The target was a gamma-butyrobetaine hydroxylase-like N-terminal domain-containing protein from Chloroflexota: MTELIKPKDIQTNNSVVVINWEDGHKSIYGARDLRLRCPCAQCIDEWTGEARLDQNTVPTQVEAVEHMLVGNYAVQFLWSDVHYTGIYTFQVLRALCMCELCSSACQ

The starting design was a 63-residue minibinder: SPARVAALMRRIRALGLSEEEAKRRVVAFMERLKAEGVSSSERARNLRILIDLIEEIKREQQQ

Modelled complex:
């Protein structure tokens, strides 16, 4: 069975991003943690996959100011450090989820 | 509203802001809309418009 994993709801509050998924999973991400994992060409080397982003340049208090859906497969964030070029696929976001249901499946 | 986004765009252009300065104004504007309780669908539409403006400024300043 192929599951197209889609969010029902995305909330950007203070220092966290919350995604409630259609399959009942709930993800809570630290905003800074997501910002540090930005997949855009400014933040990650497209060829090597190595980080270009210096973690020290990202404020500890960075927030996800706003988000926009990209097609049916991703979300883009506006970060409070004025970064916006990262497009996070739902597959990537789901792979980062540490909710009880995801953690249980790994056990 | 369309009028508020248009006014911000005009102000950014009138001030001749750099890409970085424009981005800071956009962040502040989006924070205000959220605090005012503007719907998420309206906020997303406004942000797309403002990102397009930032990209225009970026291209112009790289010539």
């Amino acid at each position: 069975m192929t599951e197209l994993i889609k969010p029902k709801d995305i909330q950007t509050n203070n220092s966290v991003v919350v995604i409630n998924w259609e399959d009942g999973h709930k993800s809570i991400y630290g905003a800074r943690d997501l910002r540090l994992r930005c997949p855009c060409a400014q933040c990650i080397d497209e060829w090597t996959g190595e980080a270009r982003l210096d973690q020290n340049t990202v404020p500890t208090q960075v927030e996800a100011v706003e988000h926009m859906l990209v097609g049916n497969y991703a979300v883009q964030f506006l970060w409070s450090d004025v970064h916006y070029t990262g497009i996070y696929t739902f597959q990537v976001l789901r792979a980062l989820c540490m909710c009880e249901l995801c953690s249980s499946a790994c056990q | 509203s369309p009028a508020r986004v248009a006014a911000l765009m005009r102000r950014i252009r009138a001030l001749g802001l750099s890409e970085e300065e424009a981005k800071r104004r956009v962040v502040a504007f989006m924070e205000r809309l959220k605090a005012e309780g503007v719907s998420s669908s309206e906020r997303a539409r406004n942000l797309r418009i403002l990102i397009d403006l930032i990209e225009e400024i970026k291209r112009e300043q790289q010539q």

The site lay on the target's strands and adjoining loops, where V65, M68, L78, V82 and Y84 offered a largely hydrophobic surface, accompanied by the acidic E66. From the binder's second helix, K23 lay against target V82 and Y84, V27 against V65, L78 and V82, and M30 against E66 and L78, while K34 hydrogen-bonded to T12. From its third helix, R43 formed a salt bridge with target E66, L47 rested on E66, M68 and L78, and R48 reached M68 and Q76. Binder I51, I54 and E55 gathered around target Y84. All structures and binding outcomes here came from computation, not measurement.

The first trial combined K23→F and I54→H, and the modelled interaction got weaker. Both original side chains had touched target Y84, with K23 also reaching V82. The variant could not be placed reliably on the target, so crowding by the new rings was only a possibility, and neither substitution could be singled out.

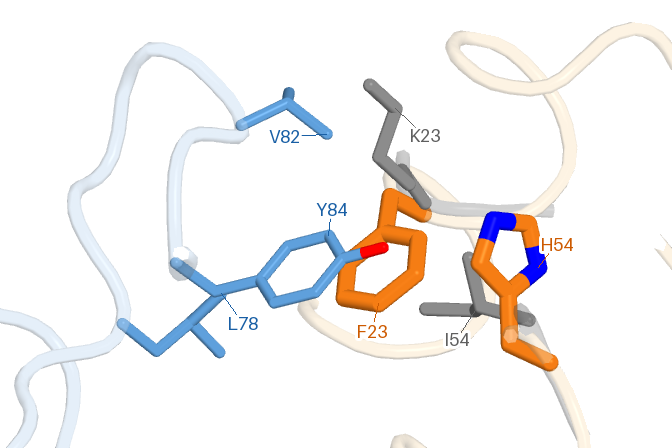
K23→F and I54→H near target L78, V82 and Y84, with old side chains in gray, new ones in orange and target residues in blue. Throughout, dashed lines are the polar contacts of just the one model drawn; some don't hold up in repeat predictions, and the text doesn't count them.

With I51→T, the binder was predicted to bind more weakly. Threonine kept the contact with target Y84 and added V82, but the binder shifted: its V27 and M30 came off L78, and its K34 lost the hydrogen bond to the T12 backbone. A smaller, more polar side chain seemed less able to hold the helices in position.

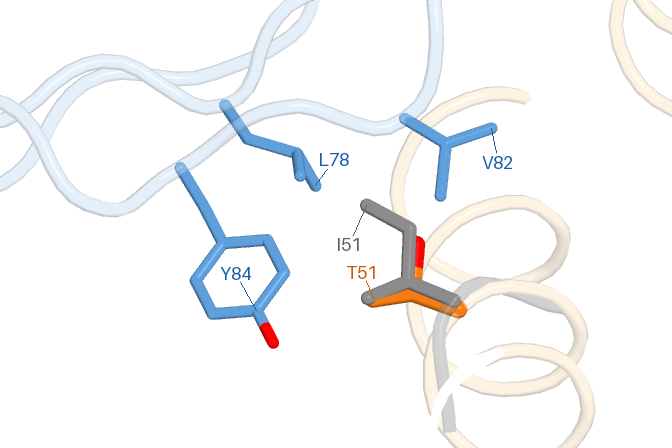
I51→T beside target L78, V82 and Y84, with the old binder laid onto the new pose.

R24→Y together with M30→W came out behind in the prediction. Binder R24 had only grazed target V82, whereas M30 had lain across E66 and L78. A rigid indole may have fitted poorly where flexible methionine had been, but the docking was too uncertain to show this or to separate the substitutions.

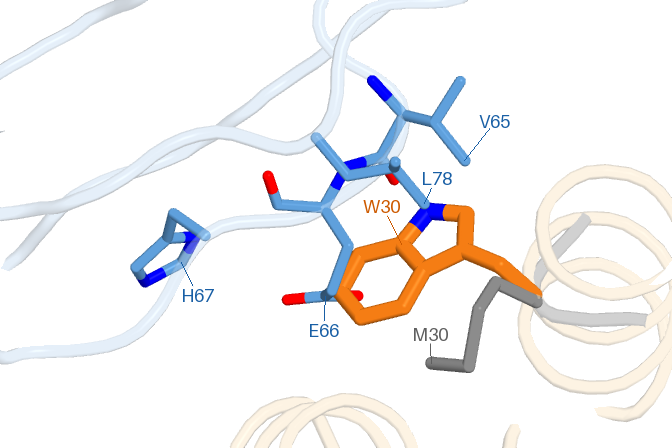
M30→W near target V65, E66, H67 and L78, with the variant laid onto the earlier design's pose.

The next trial made L47→I alone, and the modelled interface deteriorated. Isoleucine met the same target residues, E66, M68 and L78, although neighboring binder R48 lost its contact with M68. Moving the branch closer to the backbone probably altered the local fit even though the side chain was just as hydrophobic.

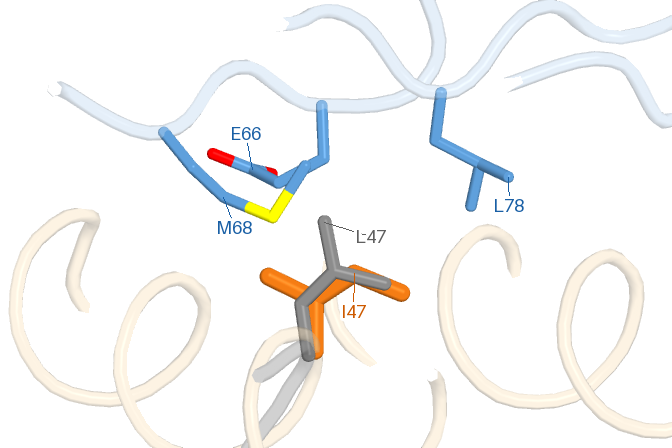
L47→I against target E66, M68 and L78.

K23→F paired with V26→F was disfavored by the calculation. Binder K23 had covered target V82 and Y84, and V26 had merely brushed L78. The phenyl rings might have been too bulky between the helix and the target, though no dependable arrangement emerged to test that idea.

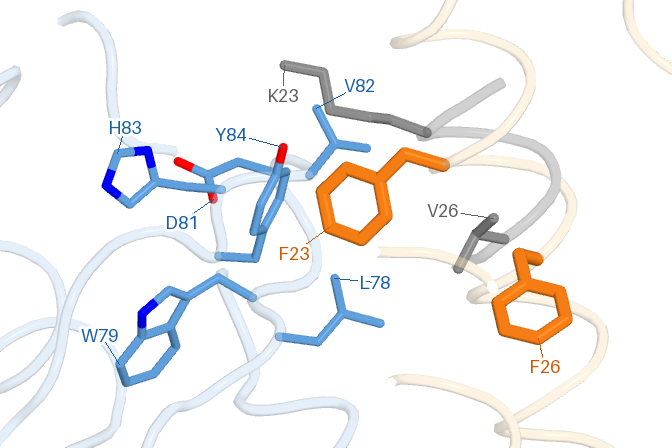
K23→F and V26→F near target L78, V82 and Y84, with the variant laid onto the earlier design's pose.

Combining V26→I with L47→I also weakened the modelled interaction. Both positions had faced target L78, the first only marginally, and the variant's placement was uncertain. Since L47→I had already been disfavored alone, the trial said little about V26→I except that it offered no rescue.

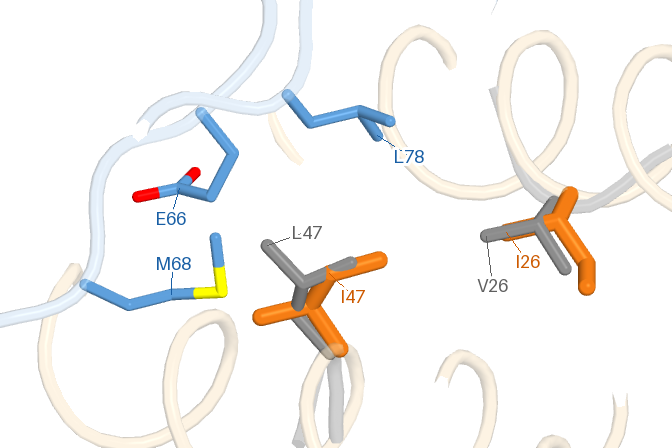
L47→I and V26→I, with target E66, M68 and L78.

For K34→D with I51→V, predicted binding was much weaker. Aspartate replaced the long lysine that had hydrogen-bonded to target T12, reversing the charge near an acidic part of the site, while valine shortened a side chain that had rested on Y84. Either could have contributed, and the model settled on no convincing complex.

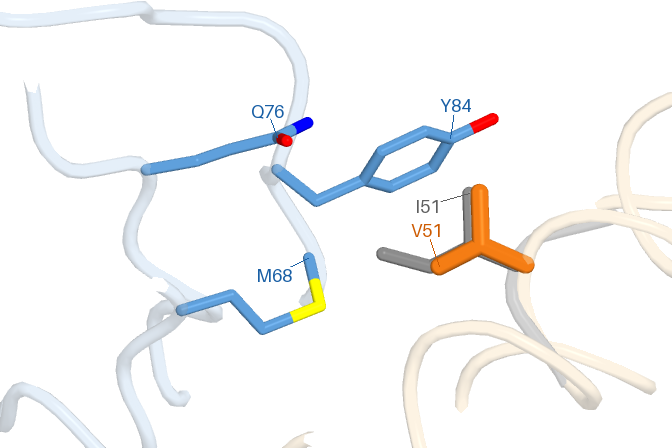
I51→V near target M68, Q76 and Y84, with the variant laid onto the earlier design's pose.

After the single substitution R43→E, the modelled interface deteriorated sharply. The arginine had both lain against target E66 and formed a salt bridge with it. The variant had no trustworthy binding geometry, but exchanging that ion pair for like charges was a natural explanation.

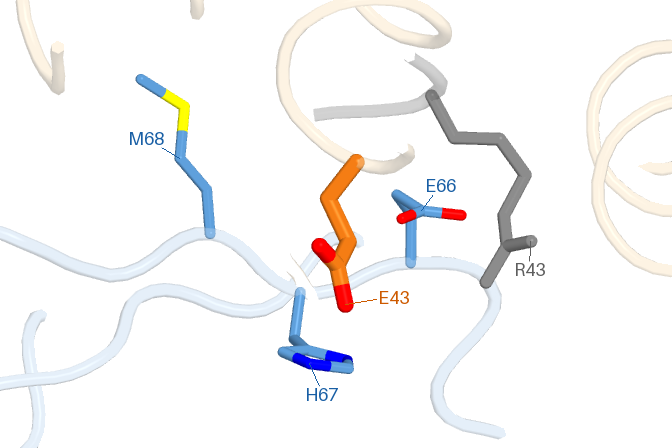
R43→E near target E66, H67 and M68.

V27→G and I54→A together fell far behind in the prediction. They stripped away hydrophobic side chains that had covered target V65, L78 and V82 on one side and Y84 on the other, and glycine may also have loosened the helix. With no reliable docking, their shares of the loss remained unknown.

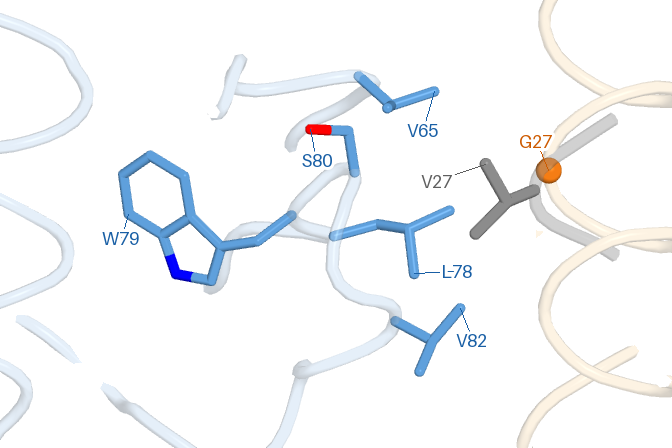
V27→G near target V65, L78, S80 and V82, with the variant laid onto the earlier design's pose.

The calculation strongly disfavored the pairing of M30→H and E55→W. Histidine put a polar ring where methionine had touched target E66 and L78, and tryptophan replaced the glutamate that had hydrogen-bonded to Y84. The variant's position was again unresolved, so neither explanation could be confirmed.

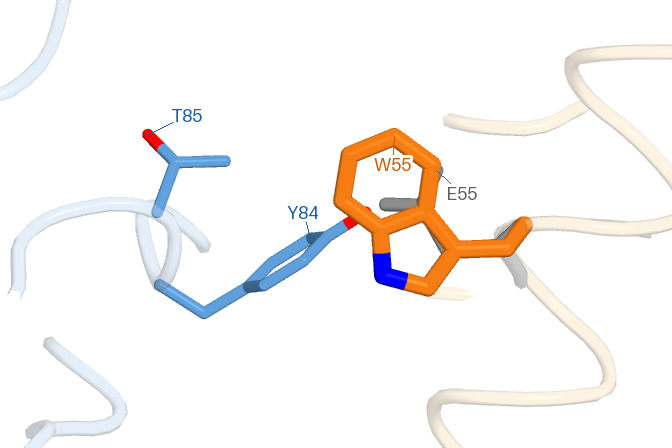
E55→W near target Y84 and T85, with the variant laid onto the earlier design's pose.

With K23→V, the modelled interaction became much stronger, and this variant replaced the starting design as the current lead. Valine touched target V82 and Y84 just as lysine had, but the surroundings rearranged. Binder E19 took over from E55 as the hydrogen-bond partner of Y84, and R24 settled on V82 as V27 left it. A compact, uncharged side chain probably suited this hydrophobic patch better than a long, charged one. Phenylalanine here had been disfavored, though only in pairs, hinting that size mattered as well.

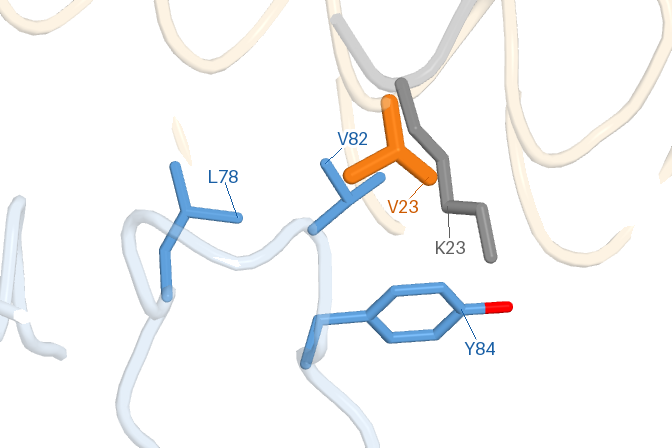
K23→V against target L78, V82 and Y84.

Adding E31→R and I54→L improved the modelled interface, and both were carried into the current lead. Glutamate 31 had hardly reached target V65, whereas arginine lay against it and formed a salt bridge with E63. Leucine 54 kept the contact with Y84. The new ion pair was an appealing explanation, but neither substitution was tested alone.

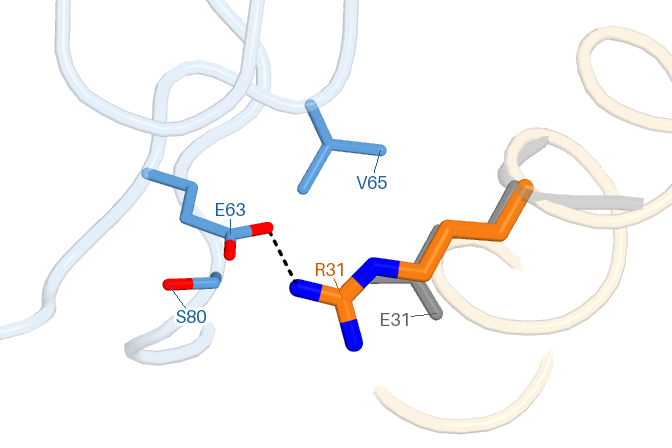
E31→R with target E63, V65 and S80.

R43→A with I51→A was predicted to bind far more weakly than the current lead. Alanine 43 still touched target E66 but could form no salt bridge. Binder I51 had by then spanned M68, Q76 and Y84, and alanine reached only M68. Elsewhere, binder E19 no longer lay against Y84, nor V27 against V65. Lost charge pairing and lost hydrophobic bulk could both have counted.

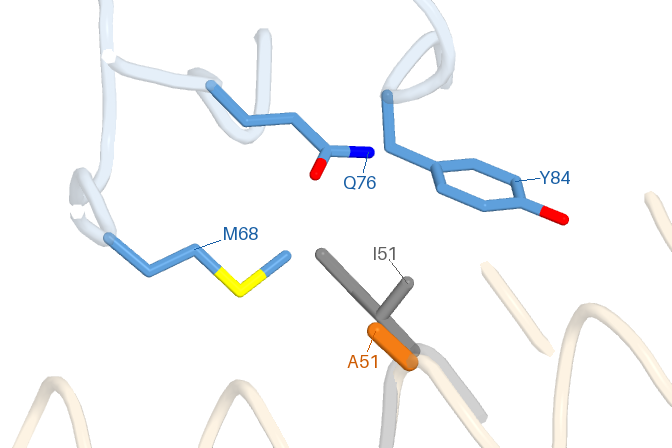
I51→A near target M68, Q76 and Y84.

K34→R left predicted binding essentially unchanged, and the current lead kept its lysine. Arginine preserved the hydrogen bond to the target T12 backbone, added another to that residue and formed a salt bridge with E66. These extra contacts brought no evident gain, perhaps because binder R43 already paired with E66.

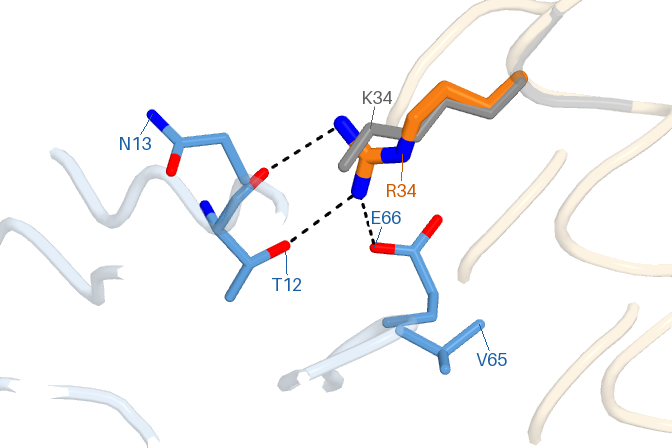
K34→R with target T12, N13, V65 and E66.

The combination of V23→K and R48→Y came out far behind in the prediction. Tyrosine 48 stayed on target M68 and gained a hydrogen bond to the L69 backbone. With lysine back at 23, the earlier arrangement returned: binder E55 bonded to Y84 and V27 touched V82, while E19 and R24 lost their packing on those residues. Undoing K23→V could plausibly account for much of the loss, leaving the tyrosine's own effect unclear.

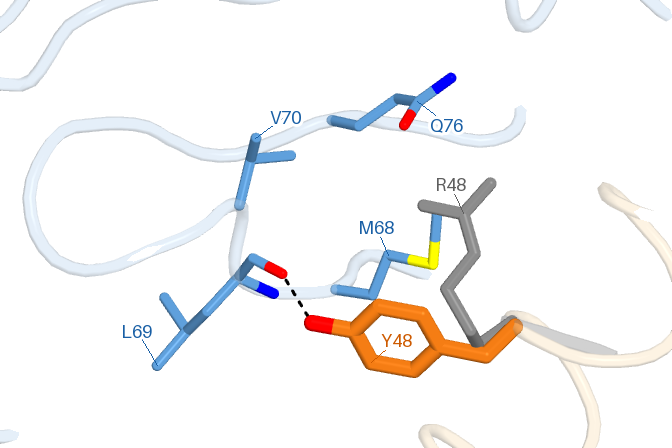
R48→Y near target M68, L69, V70 and Q76.

When E20→K accompanied R43→T, the modelled interaction got much weaker. Binder position 20 only skimmed target V82 with either side chain. Threonine 43 remained against E66 but gave up the salt bridge, the likelier cause given that every variant lacking R43 had fallen far behind.

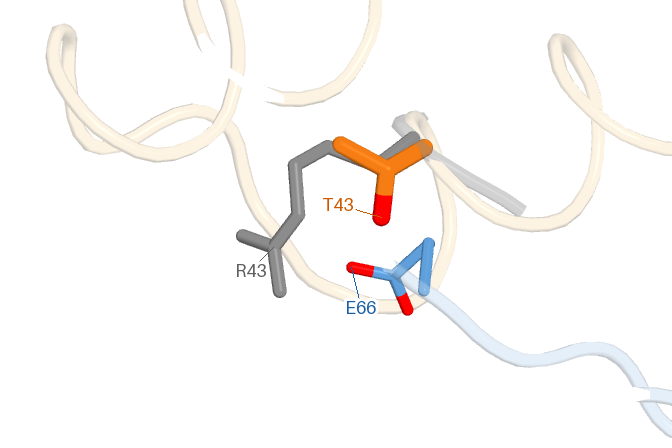
R43→T beside target E66.

V27→I with D52→G was favored by the calculation and became the current lead. Isoleucine retained valine's contacts with target V65 and L78 and extended to S80 and V82, while binder R48 gained a hydrogen bond to the L69 backbone. Position 52 had no consistent contact with the target before or after. Fuller packing at 27 was a reasonable explanation, although an indirect effect of the glycine could not be excluded.

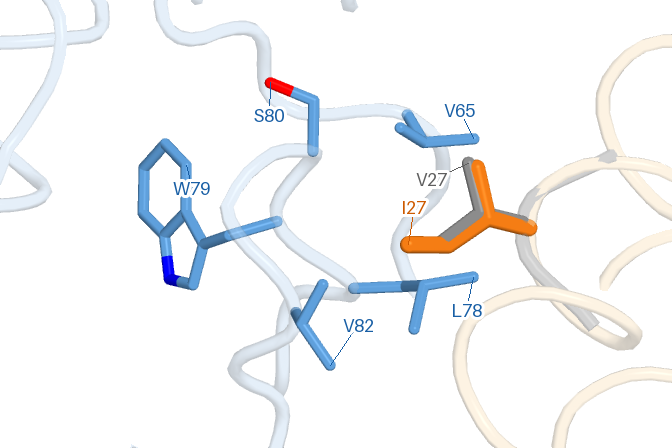
V27→I against target V65, L78, S80 and V82.

The best design overall carried K23→V, V27→I, E31→R, D52→G and I54→L. Its interface was modelled with confidence, and it was predicted to bind much more tightly than the starting design: SPARVAALMRRIRALGLSEEEAVRRVIAFMRRLKAEGVSSSERARNLRILIGLLEEIKREQQQ

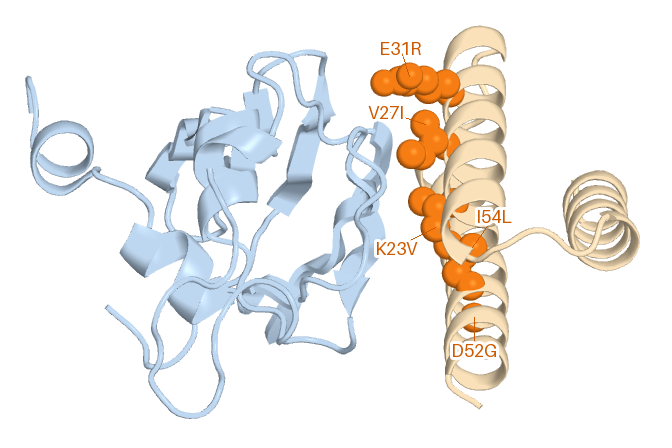
The whole final complex, with the target in pale blue, the binder in pale orange and the side chains that differ from the start as orange spheres.

Taken together, the predictions favored well-fitted aliphatic side chains over the target's hydrophobic surface. That meant a compact valine at binder position 23 against target V82 and Y84, isoleucine at 27 across V65, L78 and V82, leucine rather than isoleucine at 47 over M68 and L78, and a full-sized isoleucine at 51 reaching M68, Q76 and Y84. Methionine at 30 and leucine at 54 completed this surface, though neither position was varied alone.

Around it, the calculations favored positive charge facing the target's glutamates, most clearly arginine at 43 for E66 and, less certainly, arginine at 31 for E63. Lysine and arginine served about equally at 34 beside T12, and binder E19 and R48 supplied hydrogen bonds to target Y84 and the L69 backbone. The predictions argued against removing or reversing the charge at 43, restoring lysine at 23 and shrinking the side chain at 51. Variants with new aromatic rings all came out behind too, although those rings always arrived with a second substitution.